# A nanobody interface on an Actinomycetes DUF7455 protein

An alanine in a short loop is the landmark of this site on the DUF7455 domain-containing protein from Actinomycetes. The starting nanobody (VHH) packs around it and hydrogen-bonds to its backbone. All structures and outcomes here are computed predictions, not laboratory measurements.

Target sequence: MTTTASPDLTASALTAADRCDACGAQGYVRVLMDAGELIFCAHHARKHAETIDRVATHVHDETSKLYEPESAEA

Starting nanobody: QVQLQESGGGLVQPGGSLRLSCAASGTILNSDFVGWYRQAPGKERELVASILLFGRINYAESVEGRFTISRDNVKNTLYLQMNSLKPEDTAMYYCRDLLYNSWGQGTQVTVSS

In silico complex, binder last:
């Protein structure tokens, strides 16, 4: 049993309070880089995917939540 | 490929000020992933200040309140205004474009009496 007294850089769960830095919509992607952090909605994460891949040291991606099975529409 | 050129370093006494400039040669994309880093002898390169997408600005705790990062998009130039300099700020200072993972050659800042 390890003793944990401090939070870590992996505290990355996103809530409704986490807003996309581009547009203010709910954030689903957290991008860490040595120069700082950004949060994106699914749209802007896709729009900036190549940039994110180039700059990120870590990406926490919760966009899978958008495919949950209750939003089917004709 | 973008080449970055730093300038403005030099020898300064404690409490002094310097302004570093970083200019790009060639075409600069409208990238908001730029920053200043420094490396003191025997230490790892560390972030000093950055400008990220959507105007997000970050500073290292050790320089906050003393250094100011800014960018002039017309001149394609990144600046670092350094005030209240201390001997611990002595280092080679580099500008970086994170999008292209491009580094400048560095400009030496030495703070000594």
């Amino acid at each position: 049993m390890t003793t944990t007294a401090s939070p870590d850089l992996t505290a990355s769960a996103l809530t409704a309070a986490d807003r996309c830095d581009a547009c203010g919509a709910q954030g689903y992607v957290r991008v860490l880089m040595d120069a700082g952090e950004l949060i994106f909605c699914a749209h802007h994460a896709r729009k900036h995917a190549e940039t994110i891949d180039r700059v990120a040291t870590h990406v926490h991606d919760e966009t899978s939540k958008l495919y949950e099975p209750e939003s089917a529409e004709a | 490929q973008v080449q970055l050129q730093e300038s403005g370093g030099g020898l300064v006494q404690p409490g002094g000020s310097l302004r570093l400039s970083c200019a790009a040669s060639g075409t600069i994309l409208n990238s908001d992933f730029v920053g200043w880093y420094r490396q003191a002898p025997g230490k790892e390169r560390e972030l000093v200040a950055s400008i990220l997408l959507f105007g997000r600005i970050n500073y290292a705790e050790s320089v906050e309140g003393r250094f100011t990062i800014s960018r002039d998009n017309v001149k394609n130039t990144l600046y670092l205004q350094m005030n209240s300099l201390k001997p611990e700020d002595t280092a080679m200072y580099y500008c970086r474009d994170l999008l292209y993972n491009s580094w400048g050659q560095g400009t030496q800042v030495t703070v000594s009496s």

Numbering runs sequentially along each chain and follows no antibody scheme. Target residues are marked as such, and all others belong to the nanobody.

That alanine, target Ala35, lies against Leu47, Ser50, Leu52 and Leu98, with Ser50 and Asn58 supplying the hydrogen bonds. Arg96 and Arg56 form salt bridges with target Asp34 and Asp21, respectively. Phe33, Leu53 and Phe54 cover a largely hydrophobic surface that includes target Met33, Leu38 and Phe40, while Leu99 rests on the target's helical residues Thr51 and Arg54. Each variant is built on the current lead, initially this nanobody, and compared with it.

## CDR1 and the neighbouring CDR3

Changing Asn30 to Ser is predicted to be beneficial, and the variant becomes the current lead. Neither side chain at this CDR1 position keeps a steady hold on the target. Elsewhere, Leu99 gains packing against target Val55, but the contacts offer no direct explanation for the improvement.

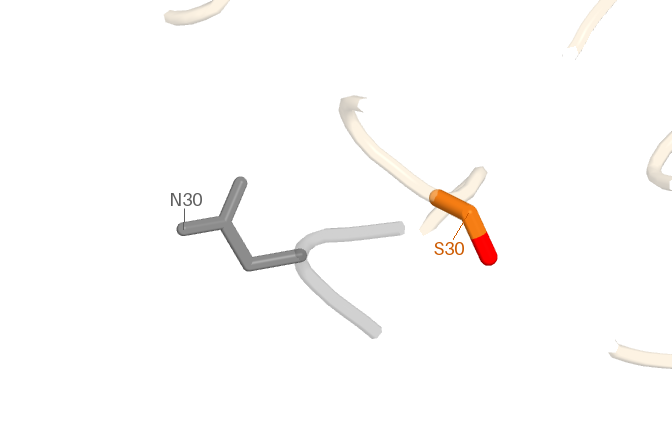
Asn30 to Ser, with the earlier binder laid onto the new pose, the old side chain gray and the new one orange; target residues, blue in close-ups, are too distant to be drawn here. Throughout, dashed lines are the polar contacts of just the one model drawn; the text goes by what most predictions agree on, which may be fewer bonds.

The variant combining Phe33 to Ile in CDR1 with Leu98 to Asp in CDR3 ranks higher, and both changes are carried forward. Ile33 keeps target Met33 and Val55 but does not reach target Leu38 and Thr51 as the ring does. Asp98 gives up packing on target Met33 and Ala35 and places a negative charge near target Asp34, which also loses its hydrogen bond from Tyr37. These shifts look mostly unfavorable and do not explain the gain. A compact side chain may fit position 33 better, but neither change is tested alone.

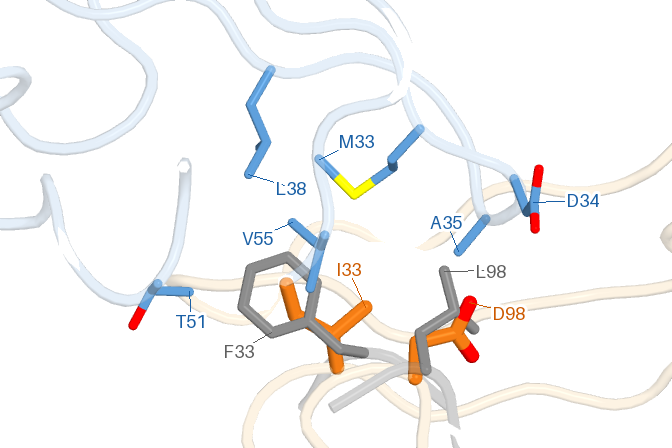
Phe33 to Ile and Leu98 to Asp, with target Met33, Asp34, Ala35, Leu38, Thr51 and Val55.

## The hydrophobic strand surface

With Leu53 changed to Gly in CDR2, the design ranks far lower. Leucine packs against target Leu38 and Phe40, whereas glycine only grazes the former. Removing the side chain probably leaves this nonpolar patch uncovered and may also loosen the CDR2 loop.

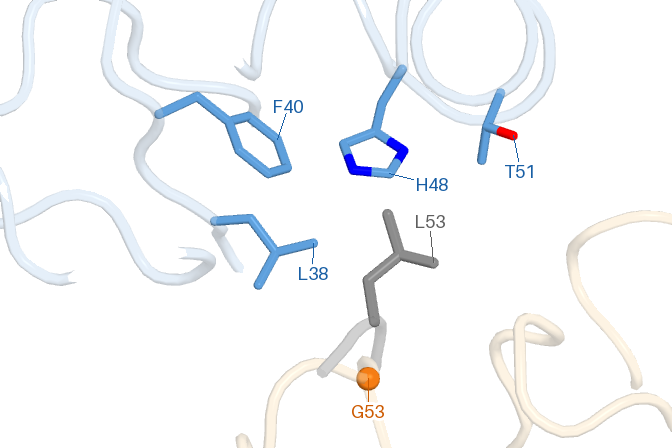
Leu53 to Gly, beside target Leu38, Phe40, His48 and Thr51.

Pairing Leu53 to Phe with Asp98 to Lys gives a variant that greatly underperforms in silico. Phe53 keeps target Leu38 but trades target Phe40 for target Thr51. Lys98 replaces the like-charge pairing at target Asp34 with a salt bridge and also touches target Val55. A poorer fit at position 53 could outweigh that attractive chemistry, though the two effects cannot be separated.

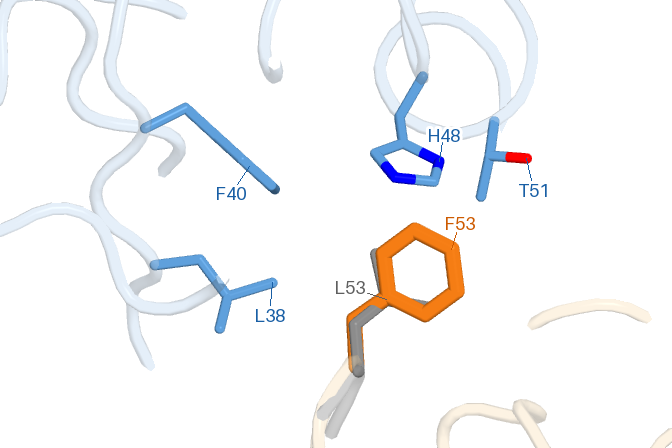
The Leu53 to Phe change, with target Leu38, Phe40, His48 and Thr51.

Ile33 to Phe together with Val34 to Ala is predicted to be strongly deleterious. The restored ring again reaches target Leu38 and Thr51, while Leu53 loses target Leu38, so the two side chains may compete for space. Position 34 has no lasting target contact in either form, but shrinking it could disturb the nanobody's own packing. Either change may be responsible.

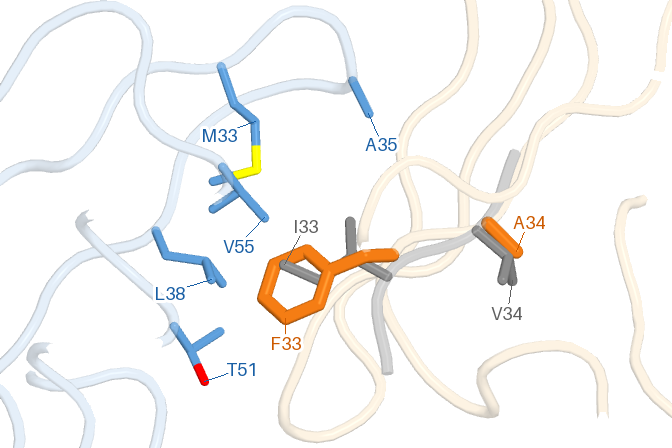
Ile33 to Phe and Val34 to Ala, with target Met33, Ala35, Leu38, Thr51 and Val55.

## The helical edge and the alanine loop

Changing Leu99 to Thr in CDR3 yields a variant that outperforms the current lead in silico and replaces it. Leucine packs against target Thr51 and Arg54, whereas threonine only brushes these and target Val55. The neighbouring Tyr100 now settles against target Arg54. A smaller, more polar residue may suit this polar stretch of helix and leave room for the tyrosine.

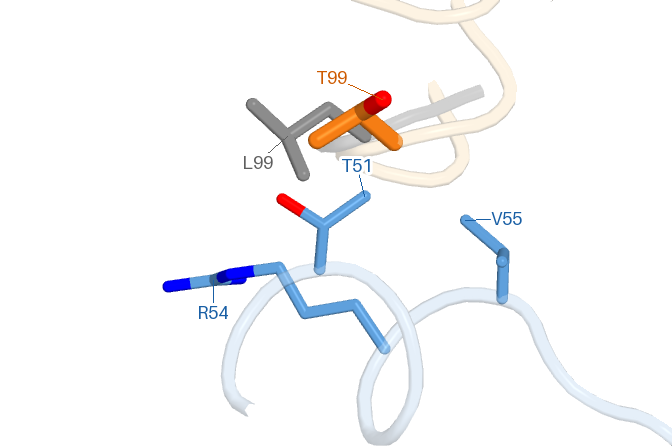
Leu99 to Thr, near target Thr51, Arg54 and Val55.

The Ser50 to Asn variant, altered in CDR2, ranks far lower. Serine sits against target Ala35 and hydrogen-bonds to its backbone. With asparagine, no reliable arrangement of the complex is predicted, so there are no new contacts to interpret. The space beside the target loop may be too tight for a larger side chain.

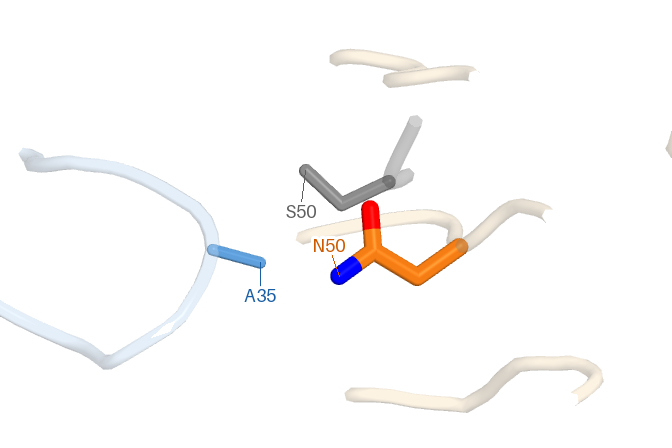
Ser50 to Asn, with target Ala35.

Ile28 to Gly in CDR1, combined with Thr99 to Leu, underperforms in silico. Position 28 makes no steady target contact before or after. Leu99 recovers its packing on target Thr51 and Arg54 and adds a backbone hydrogen bond to the latter, so closer contact does not guarantee a better design. The result agrees with the earlier preference for threonine, although glycine may also make CDR1 too flexible.

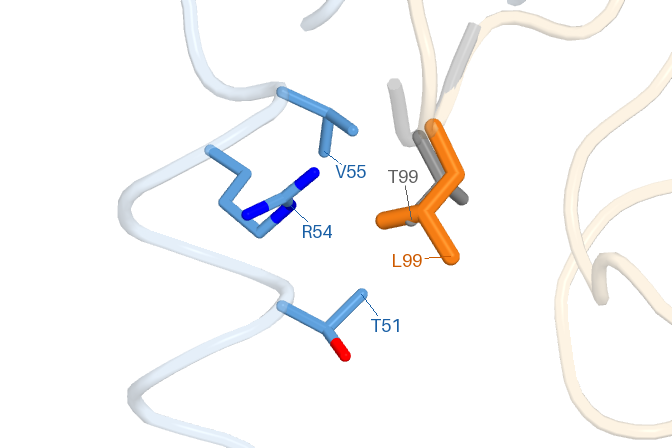
The Thr99 to Leu change, with target Thr51, Arg54 and Val55.

## Where the strands meet the helix

A variant carrying Ile33 to Leu and Leu53 to Asn ranks far below the current lead. In the lead, Ile33 covers target Met33 and Val55, and Leu53 covers target Leu38, Phe40 and His48. The variant cannot be placed on the target with confidence. Altered branching at one hydrophobic contact and a polar amide at the other could both contribute.

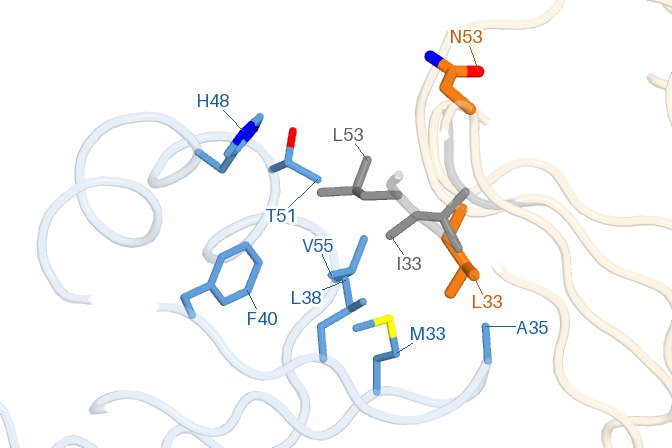
Ile33 to Leu and Leu53 to Asn, laid onto the earlier design's pose, with target Met33, Leu38, Phe40, His48 and Val55 among the residues drawn.

Leu53 to Tyr is predicted to be deleterious. Tyrosine retains all of leucine's packing partners, adds target Thr51, and hydrogen-bonds to target His48 and Thr51. The contacts alone do not account for the drop. One possibility is that accommodating the ring and stripping water from its hydroxyl cost more than the new bonds return.

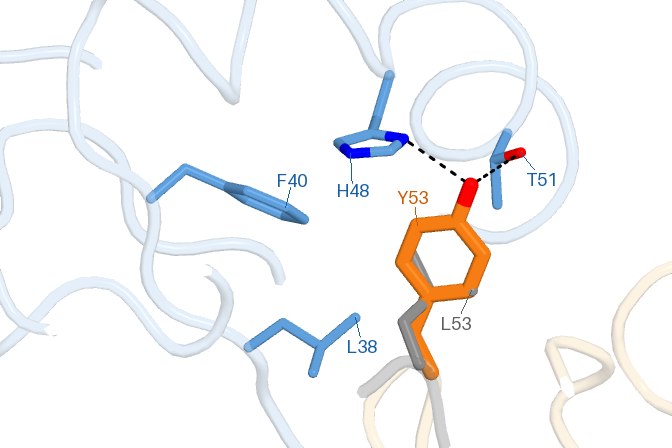
Leu53 to Tyr, among target Leu38, Phe40, His48 and Thr51.

When Leu53 is changed to Glu, the design ranks lower. Glutamate makes only glancing contact with target Leu38, His48 and Thr51, and loses target Phe40. A carboxylate favors water, which probably makes it a poor cover for this mostly nonpolar patch.

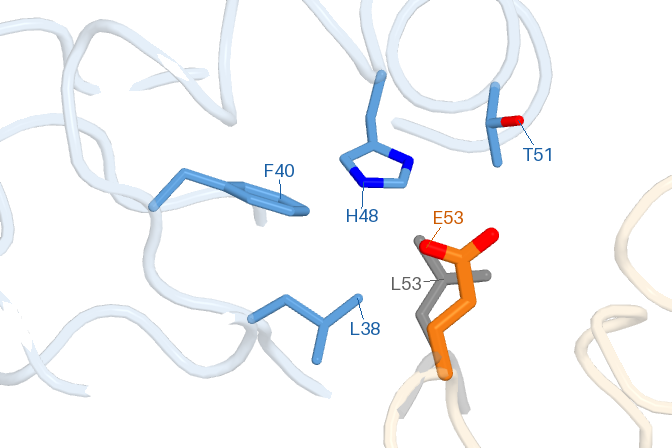
Leu53 to Glu, with target Leu38, Phe40, His48 and Thr51.

The Leu53 to Arg variant underperforms by a wide margin in silico. Arginine packs against target Thr51 and hydrogen-bonds to it, but leaves target Leu38, Phe40 and His48. Since both charges fare worse than leucine, the position appears to need a well-fitting hydrophobic group more than a polar partner for the helix.

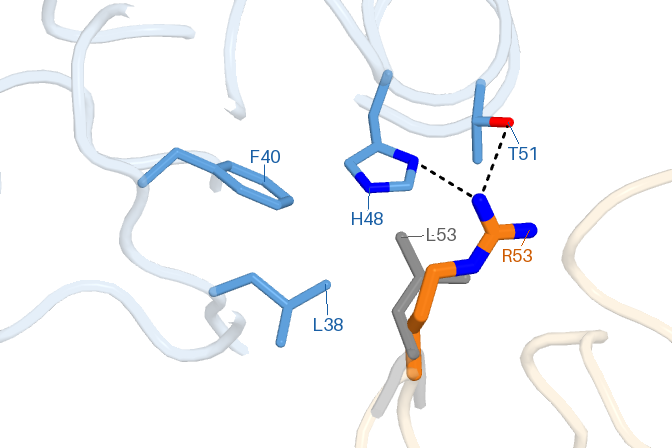
Leu53 to Arg, beside target Leu38, Phe40, His48 and Thr51.

## Around the target's loop aspartate and adjacent methionine

Together, the CDR3 changes Arg96 to Tyr and Thr99 to Asn are predicted to be highly deleterious. The salt bridge from Arg96 to target Asp34 disappears, and tyrosine finds no steady partner on the target. Asn99 only skims target Arg54, which loses Tyr100 and gains a salt bridge with Asp98. Losing the Arg96 charge pair is a plausible cause, but this variant does not isolate it.

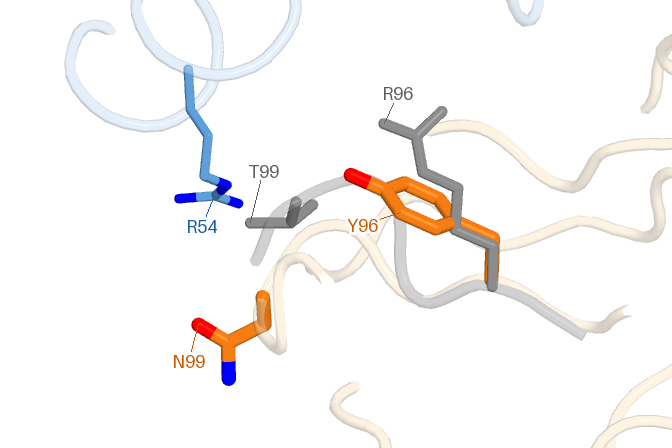
Arg96 to Tyr and Thr99 to Asn, with the earlier binder laid onto the new pose and target Arg54 drawn.

Changing Ile33 to Gln makes the design rank far lower. Isoleucine meets target Met33 and Val55, while the glutamine variant has no dependable predicted pose. A longer, flexible side chain ending in an amide is probably a poor match for those nonpolar partners.

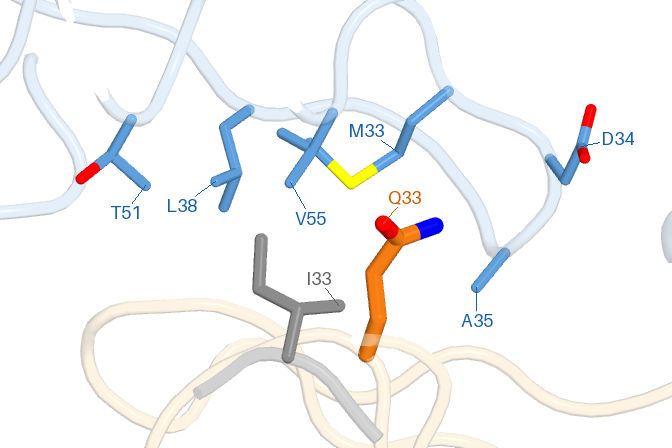
Ile33 to Gln, with target Met33, Asp34, Ala35, Leu38, Thr51 and Val55.

## CDR2 and the target's loops

Leu53 to Tyr combined with Phe54 to Ile greatly underperforms in silico. In the current lead, Phe54 spans target Asp21, Ala22, Phe40 and His48, and isoleucine holds none of them. Tyr53 touches target Ala22 and hydrogen-bonds to target His48, but leaves the strand residues. The drop is larger than with Leu53 to Tyr alone, which suggests that losing the ring at position 54 adds its own cost.

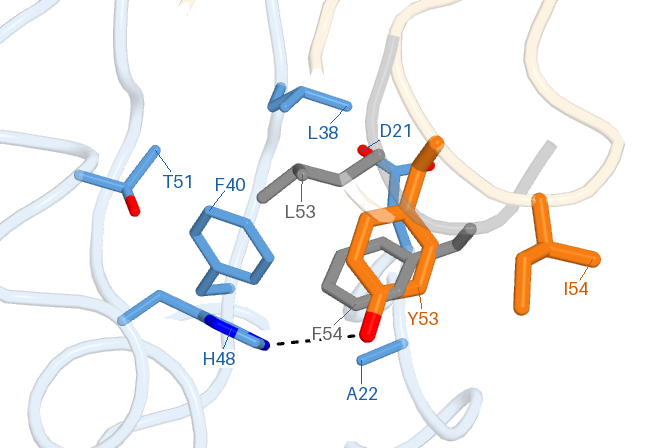
Leu53 to Tyr and Phe54 to Ile, with target Asp21, Ala22, Leu38, Phe40, His48 and Thr51.

With both Ile33 to Leu and Ser50 to Asn, the variant ranks far lower. No trustworthy pose emerges, so the contacts with target Met33, Val55 and Ala35 cannot be followed. Ser50 to Asn has a similar effect by itself, which leaves the merit of leucine at position 33 unresolved.

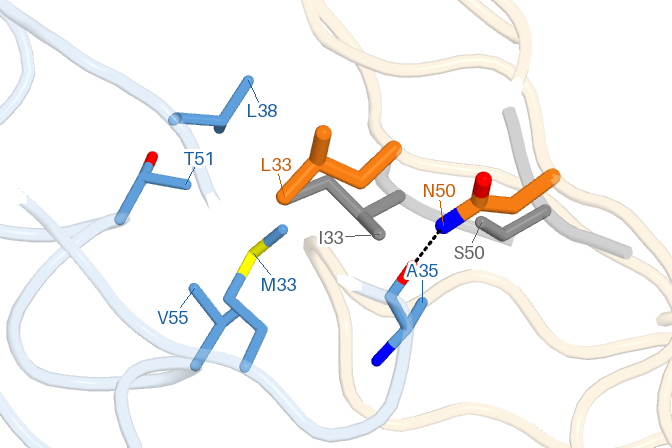
Ile33 to Leu and Ser50 to Asn, with target Met33, Ala35, Leu38, Thr51 and Val55.

Ser50 to Gln is predicted to be strongly deleterious. Glutamine still hydrogen-bonds to the backbone of target Ala35 but no longer packs against it. That alanine also loses its contact with Leu52 and its hydrogen bond from Asn58, and Tyr37 comes away from target Asp34. The longer side chain seems to push the target loop away from its other partners, in keeping with the tight space inferred from asparagine.

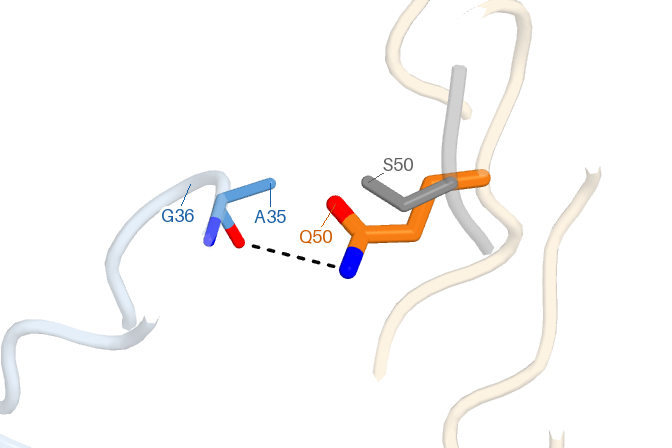
Ser50 to Gln, next to target Ala35 and Gly36.

The Phe54 to Leu variant ranks far lower than the current lead. Leucine stays with target Asp21 and Ala22, adds target Cys23, and forms a backbone-to-backbone hydrogen bond with target Asp21. However, it no longer reaches target Phe40 or His48, and the contacts made by Tyr37 and Tyr100 are lost. As with isoleucine, an aliphatic side chain appears unable to bridge this loop and the target's aromatic residues.

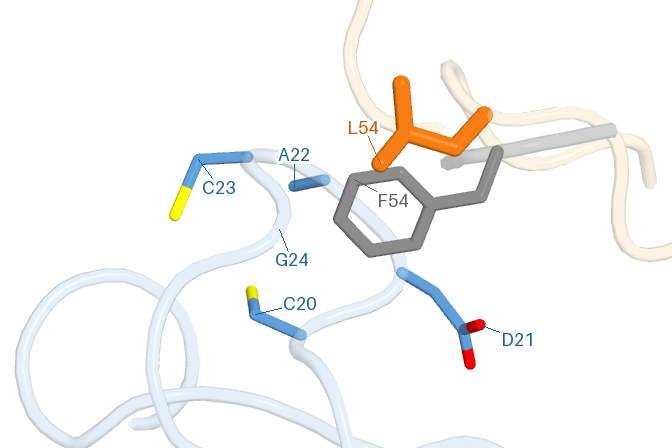
Phe54 to Leu, with the earlier binder laid onto the new pose and target Cys20, Asp21, Ala22, Cys23 and Gly24 drawn.

## The whole interface

The best design overall carries Asn30 to Ser, Phe33 to Ile, Leu98 to Asp and Leu99 to Thr. It ranks far higher than the starting nanobody, and its interface is predicted with confidence.

Final nanobody: QVQLQESGGGLVQPGGSLRLSCAASGTILSSDIVGWYRQAPGKERELVASILLFGRINYAESVEGRFTISRDNVKNTLYLQMNSLKPEDTAMYYCRDDTYNSWGQGTQVTVSS

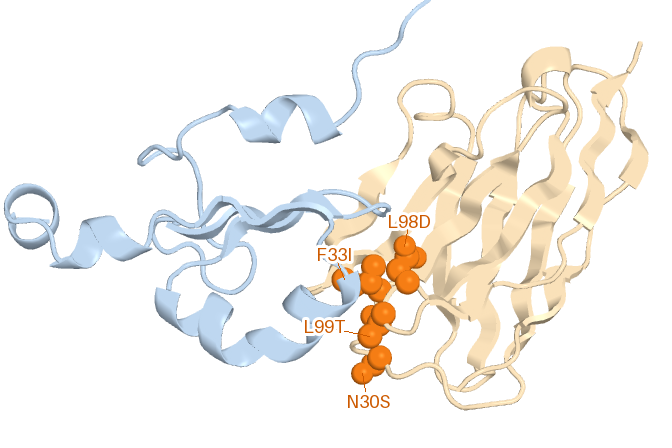
The final complex, with the target pale blue, the nanobody pale orange and the side chains that differ from the start as orange spheres.

The predictions favor a binder that closely surrounds target Ala35, with a small Ser50 and Asn58 bonding to its backbone and Leu47 and Leu52 packing alongside. On the adjacent hydrophobic surface, they favor compact Ile33 against target Met33 and Val55, aliphatic Leu53 against target Leu38, Phe40 and His48, and aromatic Phe54 reaching from target Asp21 to target Phe40. Arg56 and Arg96 complement target Asp21 and Asp34, although neither is tested alone. At the helical edge, threonine is preferred to leucine at position 99, with Tyr100 resting on target Arg54.

The predictions argue against longer amides at position 50, glutamine at 33, an aliphatic replacement at 54, and glycine, a charge or a bulky ring at 53. They favor preserving the existing close fit over adding hydrogen bonds or salt bridges that disturb it.